Biochemist: Which surface does this nanobody cover on its target, the halobacterial phosphocarrier protein HPr? Here are the sequences.

Target: MAAKSATVVVEHETGLHARPASMFVQTASKFETDISVRKAGGETEVDAKSSIAVLSLGVGPDEEIVITADGNDGEQAVERLVELVRNDFDLDT

Starting nanobody: QVQLVESGGGLVQAGGSLRLACIASGRTSRVLPMAWFRQAPGKEREFVAAIILSGGSAYYGESVKGRFTISRDNAKNTVYLQMNRLKPEDTAVYFCAAGTVIFWEIGSERWYRFWGQGTQVTVSS

Modelled complex:
């Protein structure tokens, strides 16, 4: 199965740090598939399930990220993370 | 937020051409794709074309592929739809749309947050 990717703008004032980063990692960790994330302008891809890795990207406000996953639940994983980000990390479980 | 204004609609004979424009204003730096959708009377709105502003990649609905061309200006705040070899079936209100997400289903309305009011295109036989 081919990997799927989506790009989304991080609008949150802290970027992908603090609580937004924690929620991103927690959400990614609910899926069995491997999930990676990078800055749209960068080449460094990190494990979306690692808090240290996600924080190391240094994603600021209004920056774009690319989320990639494959496998059986990969499309669902990408979709869920895109929804989390575009809703400004304001989704309840 | 982002405001979208369409122009260029009108009445044209079958076989003719029209060029639509959509001007985006406001917080346009957050806009990643822009697209055209259309809705004929009594029908559901359908995808026409999309463009990813950063790279200029274009995508088309099957019914318009080869006849319509989507493009952008250098400032990436204006998008054009060149419509050639128009048919009566192309008669619709054409809506400009913009989003903050690039998803593999680029033609799904779900991913377009901002919408214009629409411009009427009428193709007479």
């Amino acid at each position: 199965m081919a990997a799927k990717s989506a790009t989304v703008v991080v609008e949150h004032e802290t970027g992908l740090h603090a609580r937004p980063a924690s929620m991103f990692v927690q959400t990614a960790s609910k899926f069995e598939t491997d999930i990676s994330v990078r800055k749209a302008g960068g080449e460094t891809e990190v494990d979306a399930k690692s808090s240290i890795a996600v924080l190391s990207l240094g994603v600021g406000p209004d920056e774009e990220i690319v989320i990639t996953a494959d496998g059986n639940d990969g499309e669902q994983a990408v979709e869920r993370l895109v929804e989390l980000v575009r809703n400004d990390f304001d989704l309840d479980t | 937020q982002v405001q979208l204004v369409e122009s260029g609609g009108g009445l044209v004979q079958a076989g003719g051409s029209l060029r639509l424009a959509c001007i985006a204003s406001g917080r346009t730096s957050r806009v990643l794709p822009m697209a055209w959708f259309r809705q004929a009377p009594g029908k559901e709105r359908e995808f026409v074309a999309a463009i990813i502003l950063s790279g200029g990649s274009a995508y088309y609905g099957e019914s318009v592929k080869g006849r319509f061309t989507i493009s952008r200006d250098n400032a990436k705040n204006t998008v054009y739809l060149q419509m050639n070899r128009l048919k009566p079936e192309d008669t619709a209100v054409y809506f400009c749309a913009a989003g903050t997400v690039i998803f593999w289903e680029i033609g799904s309305e779900r991913w377009y947050r901002f919408w214009g009011q629409g411009t009427q295109v009428t193709v007479s036989s």

Structural biologist: It covers the target's first strand, K4 to V9, nearby E11, D62 and E64, and a helix face from E75 to N87. Numbering is sequential along each chain, with no antibody scheme. All structures and outcomes here are computed, not measured.

Biochemist: The starting design is our reference until a variant beats it. How does R30->F + L32->A fare? In the binder's CDR1, R30 forms salt bridges with target E11 and D62, while L32 rests against T7, V8, V9 and E64.

Structural biologist: Predicted affinity falls sharply, and no reliable complex emerges. Lost charge pairing and thinner packing may both contribute.

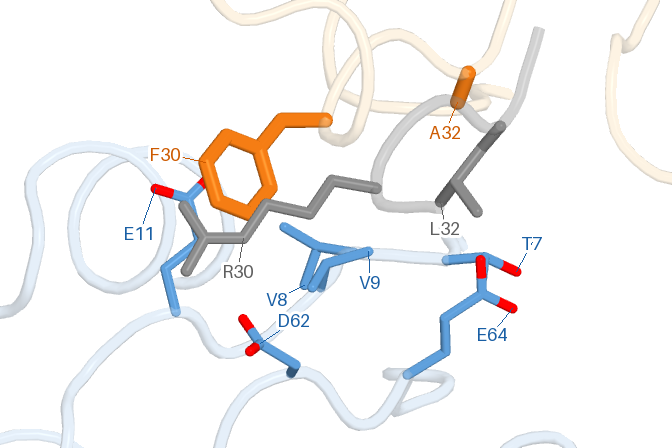
R30->F + L32->A, with old side chains gray, new ones orange, and target residues, including V9, E11 and D62, blue. Throughout, dashed lines are the polar contacts of just the one model drawn; some don't hold up in repeat predictions, and the text doesn't count them.

Biochemist: And P33->A + F103->H + W104->F? P33 has no steady contact. In CDR3, F103 touches target A6 and E79, and W104 touches K4, S5, E75 and V78.

Structural biologist: It is far inferior by the score, with placement uncertain. Phenylalanine may be too small to span strand and helix as tryptophan does.

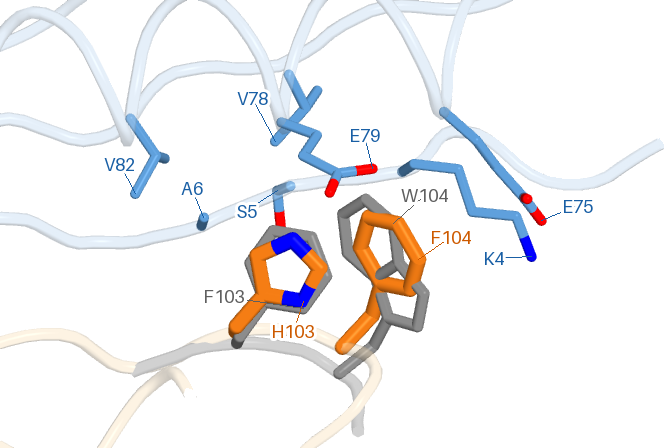
W104->F + F103->H near target K4, A6, V78 and E79.

Biochemist: What about I102->E + W104->F + R110->G? I102 pairs its backbone with target T7. R110 forms salt bridges with target E79 and E83.

Structural biologist: Predicted affinity falls steeply. The binder finds no convincing position, perhaps because trading positive charge for negative suits this acidic surface poorly.

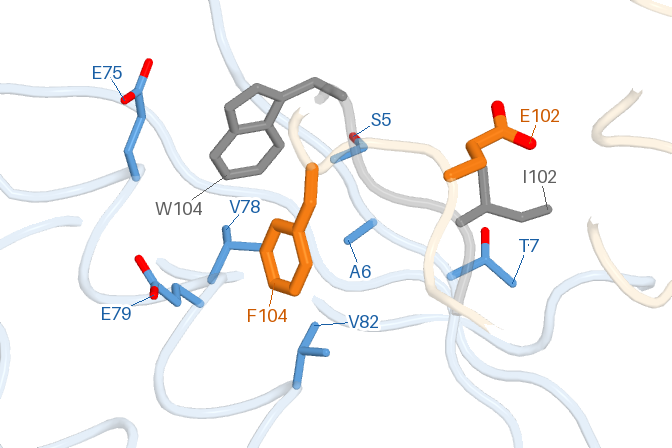
W104->F + I102->E overlaid on the reference pose, near target T7, E75 and V78.

Biochemist: Take R30->K + W111->E. W111 lies against V82, E83 and R86 on the target helix.

Structural biologist: By the score it is far inferior, and the pose is unresolved. Lysine keeps the charge, so I suspect the glutamate, which replaces a broad ring beside target E83.

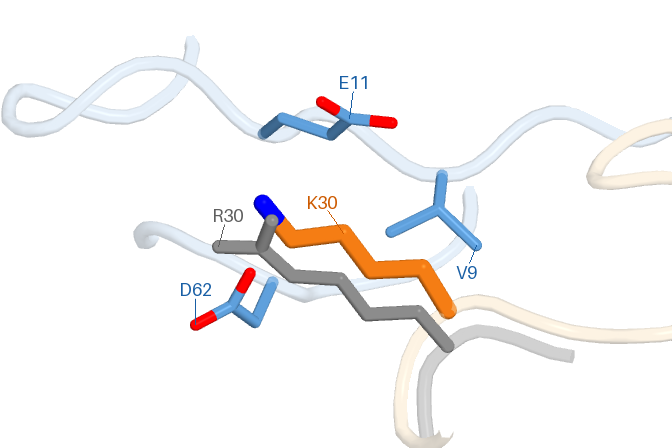
R30->K near target V9, E11 and D62.

Biochemist: How about T100->N + I102->V + W104->F? T100 makes a backbone hydrogen bond with target V9, as I102 does with T7.

Structural biologist: There is a large fall in predicted affinity. Without a trustworthy structure, I cannot separate disturbed strand pairing from the smaller ring.

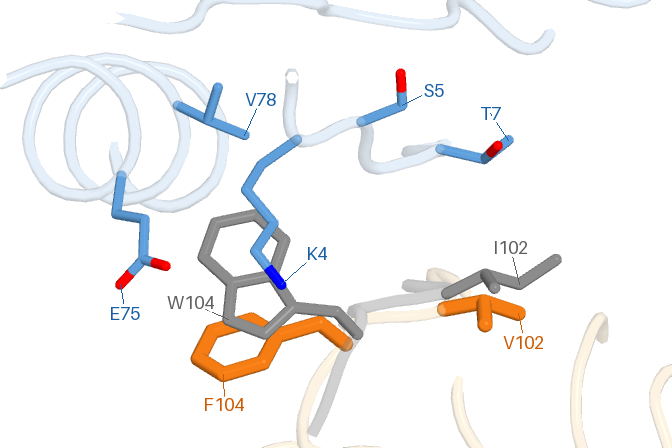
W104->F + I102->V overlaid on the reference pose, near target K4, T7 and V78.

Biochemist: And W111->F + R113->I? That alters the tryptophan on the helix and an arginine paired with target E11.

Structural biologist: The variant is far inferior by the score and has no dependable pose. Reduced ring surface or lost charge could be responsible.

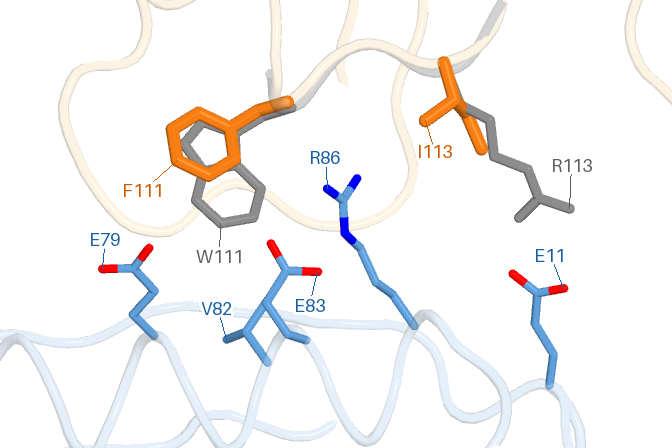
W111->F + R113->I overlaid on the reference pose, near target E11, V82 and R86.

Biochemist: What does W111->H do alone, at that same helix contact?

Structural biologist: Predicted affinity falls sharply. Histidine only grazes target E79, and binder T100 loses its backbone bond to V9. This suggests W111 also holds the loop in position against the strand.

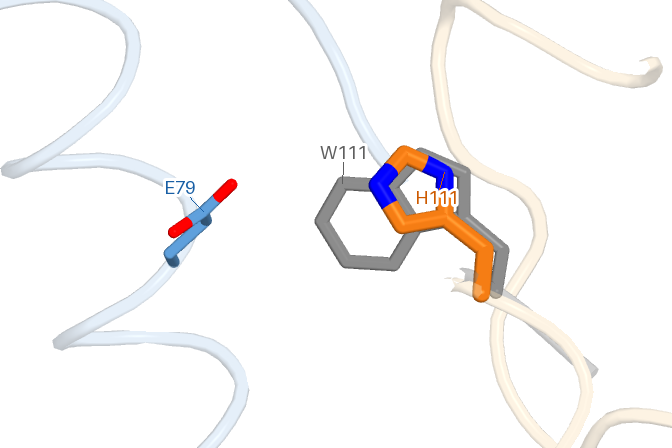
W111->H near target E79, with the old binder overlaid on the new pose.

Biochemist: Consider T100->N + I102->L + W104->Y, at the strand-pairing residues and the ring between strand and helix.

Structural biologist: It is far inferior by the score. No pose is credible, so the cause is unclear, though keeping an aromatic ring evidently does not suffice here.

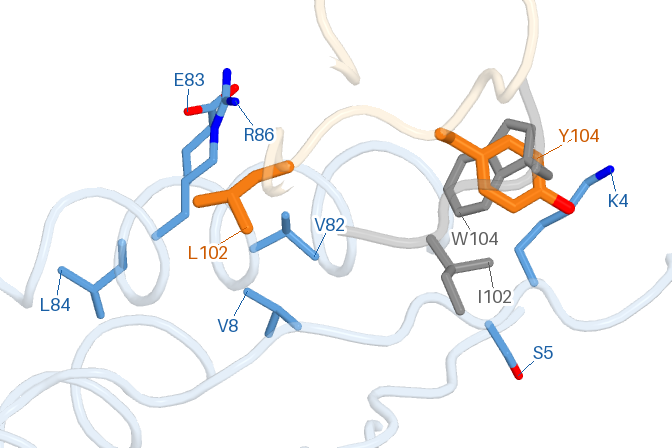
W104->Y + I102->L overlaid on the reference pose, with target K4, S5, V8 and V82.

Biochemist: What about G99->S? This CDR3 glycine has no steady target contact.

Structural biologist: Predicted affinity rises, making this the reference. Serine makes no steady contact either, but binder T100 now packs against target V9, and W111 reaches E79. Replacing flexible glycine may steady the loop.

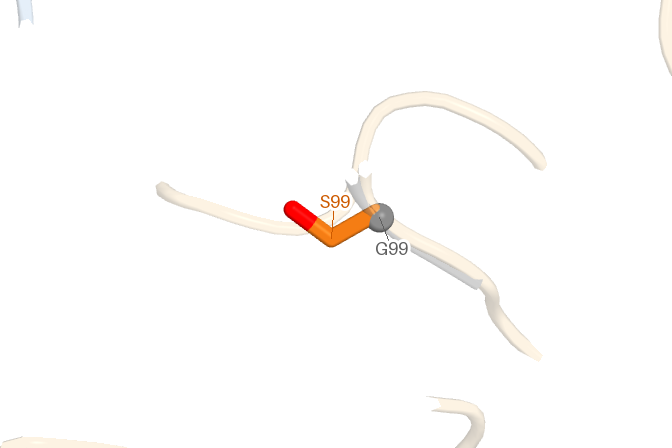
G99->S, with no target residue close enough to draw.

Biochemist: On that background, R30->H + I102->Y? R30 pairs with target E11 and D62, and I102 sits against T7.

Structural biologist: Predicted affinity falls a long way, leaving no clear docking. Mostly neutral histidine probably cannot replace arginine's salt bridges, and tyrosine may crowd the strand.

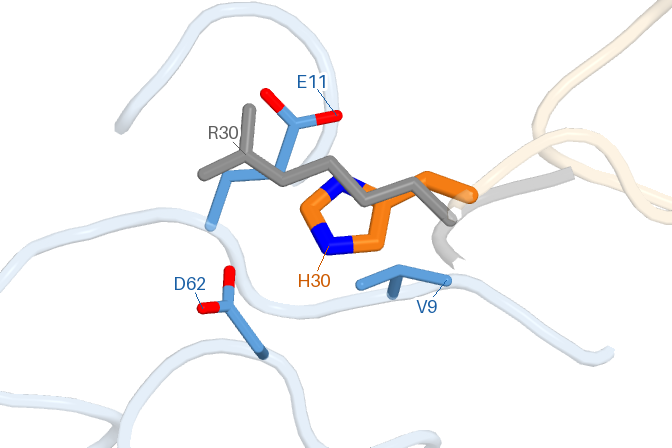
R30->H near target V9, E11 and D62.

Biochemist: And I102->L + W111->R? I102 lies on target T7, while W111 now covers E79, V82, E83 and R86.

Structural biologist: That is far inferior by the score. Leucine keeps the backbone bond and arginine pairs with target E79, but both positions lose their packing, and binder T100 loses its bond to V9. A salt bridge seems a poor substitute for the ring.

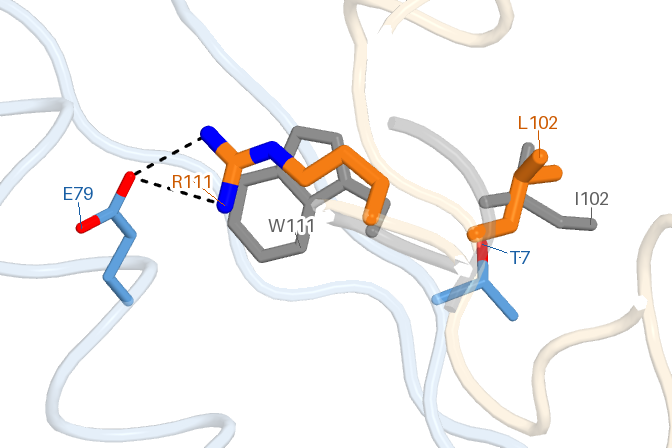
W111->R + I102->L near target T7 and E79, with the old binder overlaid on the new pose.

Biochemist: How does T100->S + R110->H + R113->Y do? T100 bonds to target V9, R110 pairs with E79 and E83, and R113 with E11.

Structural biologist: Predicted affinity falls heavily. Serine preserves the backbone bond, histidine merely brushes target E83, and tyrosine hydrogen-bonds to R86. The missing salt bridges are the likelier cost.

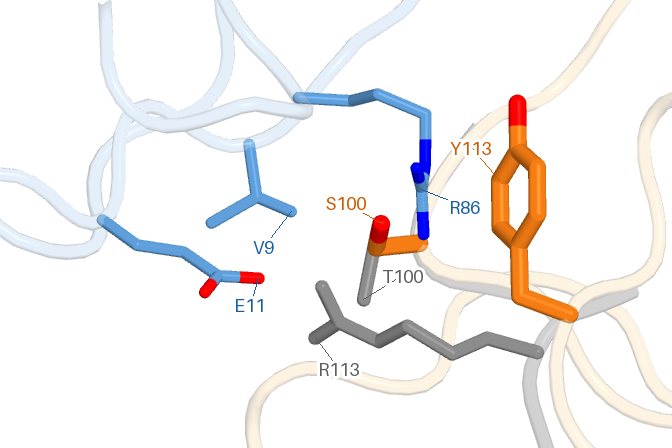
T100->S + R113->Y near target V9, E11 and R86.

Biochemist: What about S54->R + F103->H? S54, in CDR2, has no steady contact, and F103 touches target A6 and E79.

Structural biologist: It is superior by the score and becomes the reference. R54 forms a salt bridge with target E64, and H103 hydrogen-bonds to E79. Either gain might outweigh the bridges lost from binder R110 to E83 and R113 to E11.

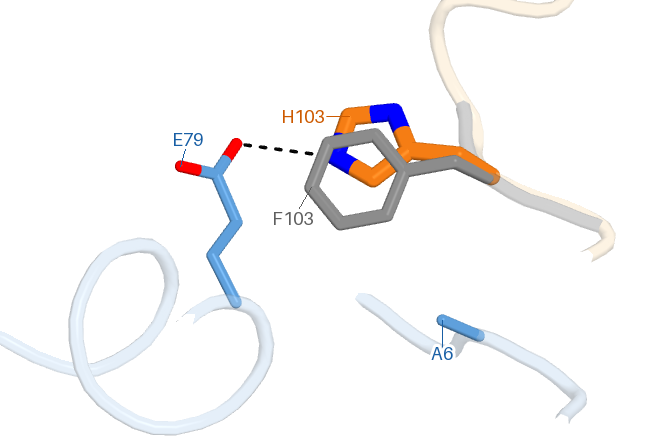
F103->H near target A6 and E79.

Biochemist: Then R54->S + I102->T + W111->V, where the old residues meet target E64, T7 and the helix, respectively?

Structural biologist: Predicted affinity falls sharply, with no reliable arrangement. That fits a need for tryptophan at 111, although the other changes could contribute.

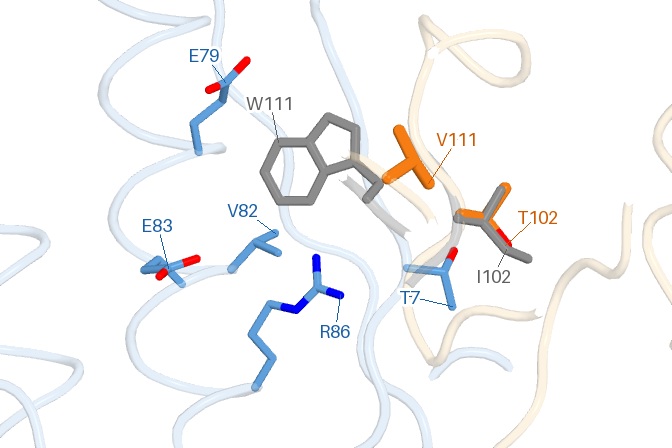
W111->V + I102->T near target T7, V82 and R86.

Biochemist: And R30->I + V101->R + R113->K? R30 pairs with target E11 and D62, V101 nestles among V8, V82 and R86, and R113 now hydrogen-bonds to N87 and the R86 backbone.

Structural biologist: By the score, it is far inferior. The pose is uncertain, but a long, charged arginine probably fits badly in valine's largely nonpolar niche.

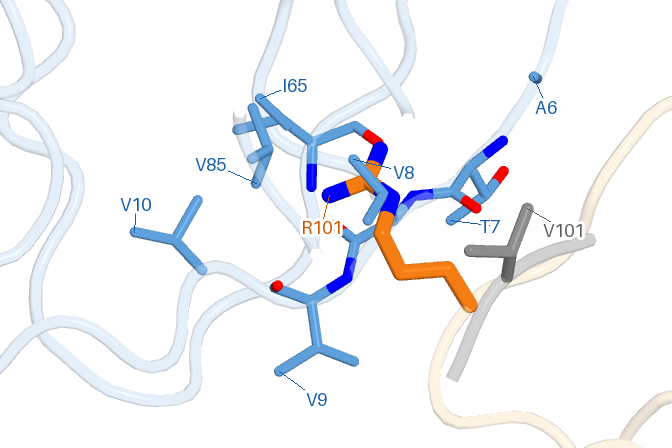
V101->R overlaid on the reference pose, near target V8, V10, I65 and V85.

Biochemist: Take R30->Y + T100->D + R110->Q. The old residues engage target E11 and D62, V9, and E79 and R86, respectively.

Structural biologist: Predicted affinity falls. Tyrosine hydrogen-bonds to target D62, aspartate pairs with R86 but sits near negative E11, and glutamate's partner at 110 gives way to a glutamine with no steady contact. The gains apparently cannot repay the lost arginine bridges.

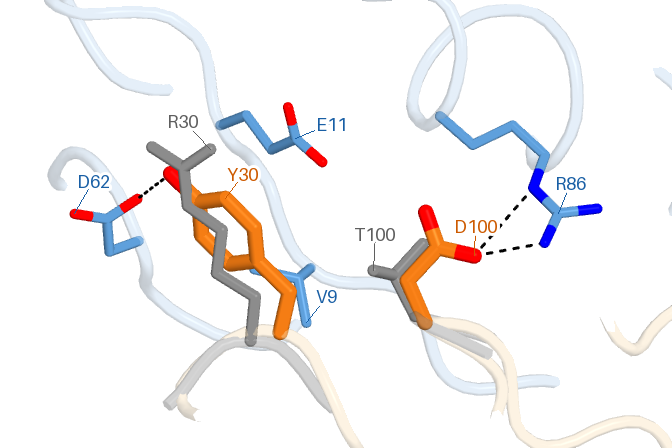
T100->D + R30->Y near target V9, E11, D62 and R86.

Biochemist: What of R30->L + L32->Y + R110->K? The arginines pair with target acids, and L32 touches target T7, V9 and E64.

Structural biologist: It comes out far inferior by the score, without a settled pose. Leucine cannot form salt bridges, and tyrosine may be too bulky against the strand.

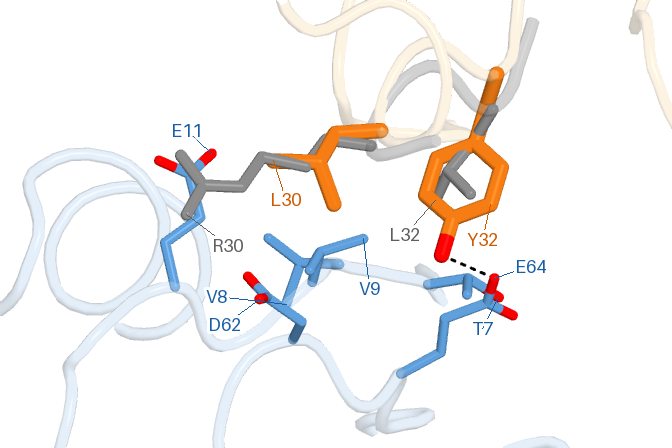
L32->Y + R30->L near target T7, V9, E11 and D62.

Biochemist: And G55->D + T100->S + S108->N? Of these, only T100 has a steady contact, its backbone bond to target V9.

Structural biologist: Predicted affinity rises, and this becomes the reference. S100 keeps that bond and packs against V9, while binder R110 regains target E83. D55 and N108 make no steady contact, so any help from them is presumably indirect. No single change can take the credit.

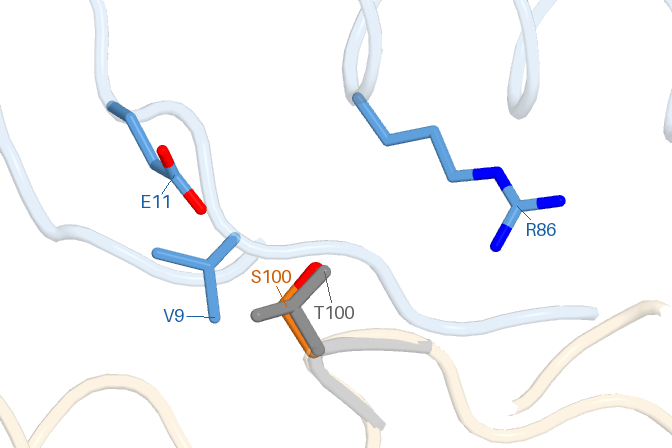
T100->S near target V9, E11 and R86.

Biochemist: Which design is best overall?

Structural biologist: That one, carrying S54->R + G55->D + G99->S + T100->S + F103->H + S108->N. It is far superior to the start by the score, with a confidently predicted interface.

Its sequence: QVQLVESGGGLVQAGGSLRLACIASGRTSRVLPMAWFRQAPGKEREFVAAIILRDGSAYYGESVKGRFTISRDNAKNTVYLQMNRLKPEDTAVYFCAASSVIHWEIGNERWYRFWGQGTQVTVSS

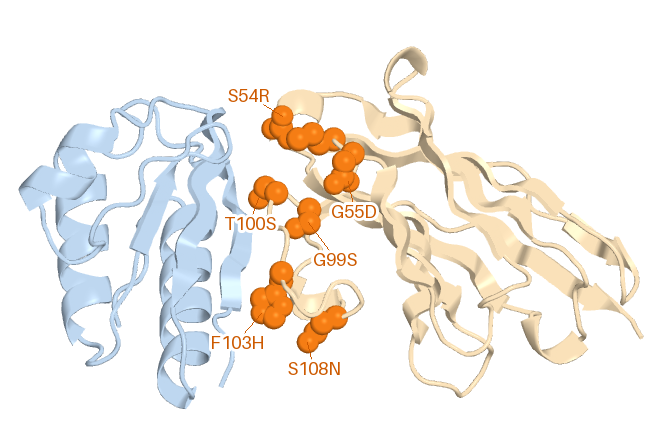
The final complex, target pale blue and binder pale orange, with side chains that differ from the start as orange spheres.

Biochemist: So what does this target want from a binder?

Structural biologist: The predictions favor a CDR3 that pairs backbones with target V9 and T7, using a small residue at 100 and isoleucine at 102, with serine rather than glycine at 99. Binder L32, V101, W104 and W111 supply the packing. Around them, arginines at 30, 54, 110 and 113 meet the target's acids, and H103 hydrogen-bonds to target E79.

They disfavor shrinking the tryptophans, putting charge at 101 or 102, and removing those arginines. Among these warnings, only the one for W111 rests on an isolated change. The others are inferred from combinations.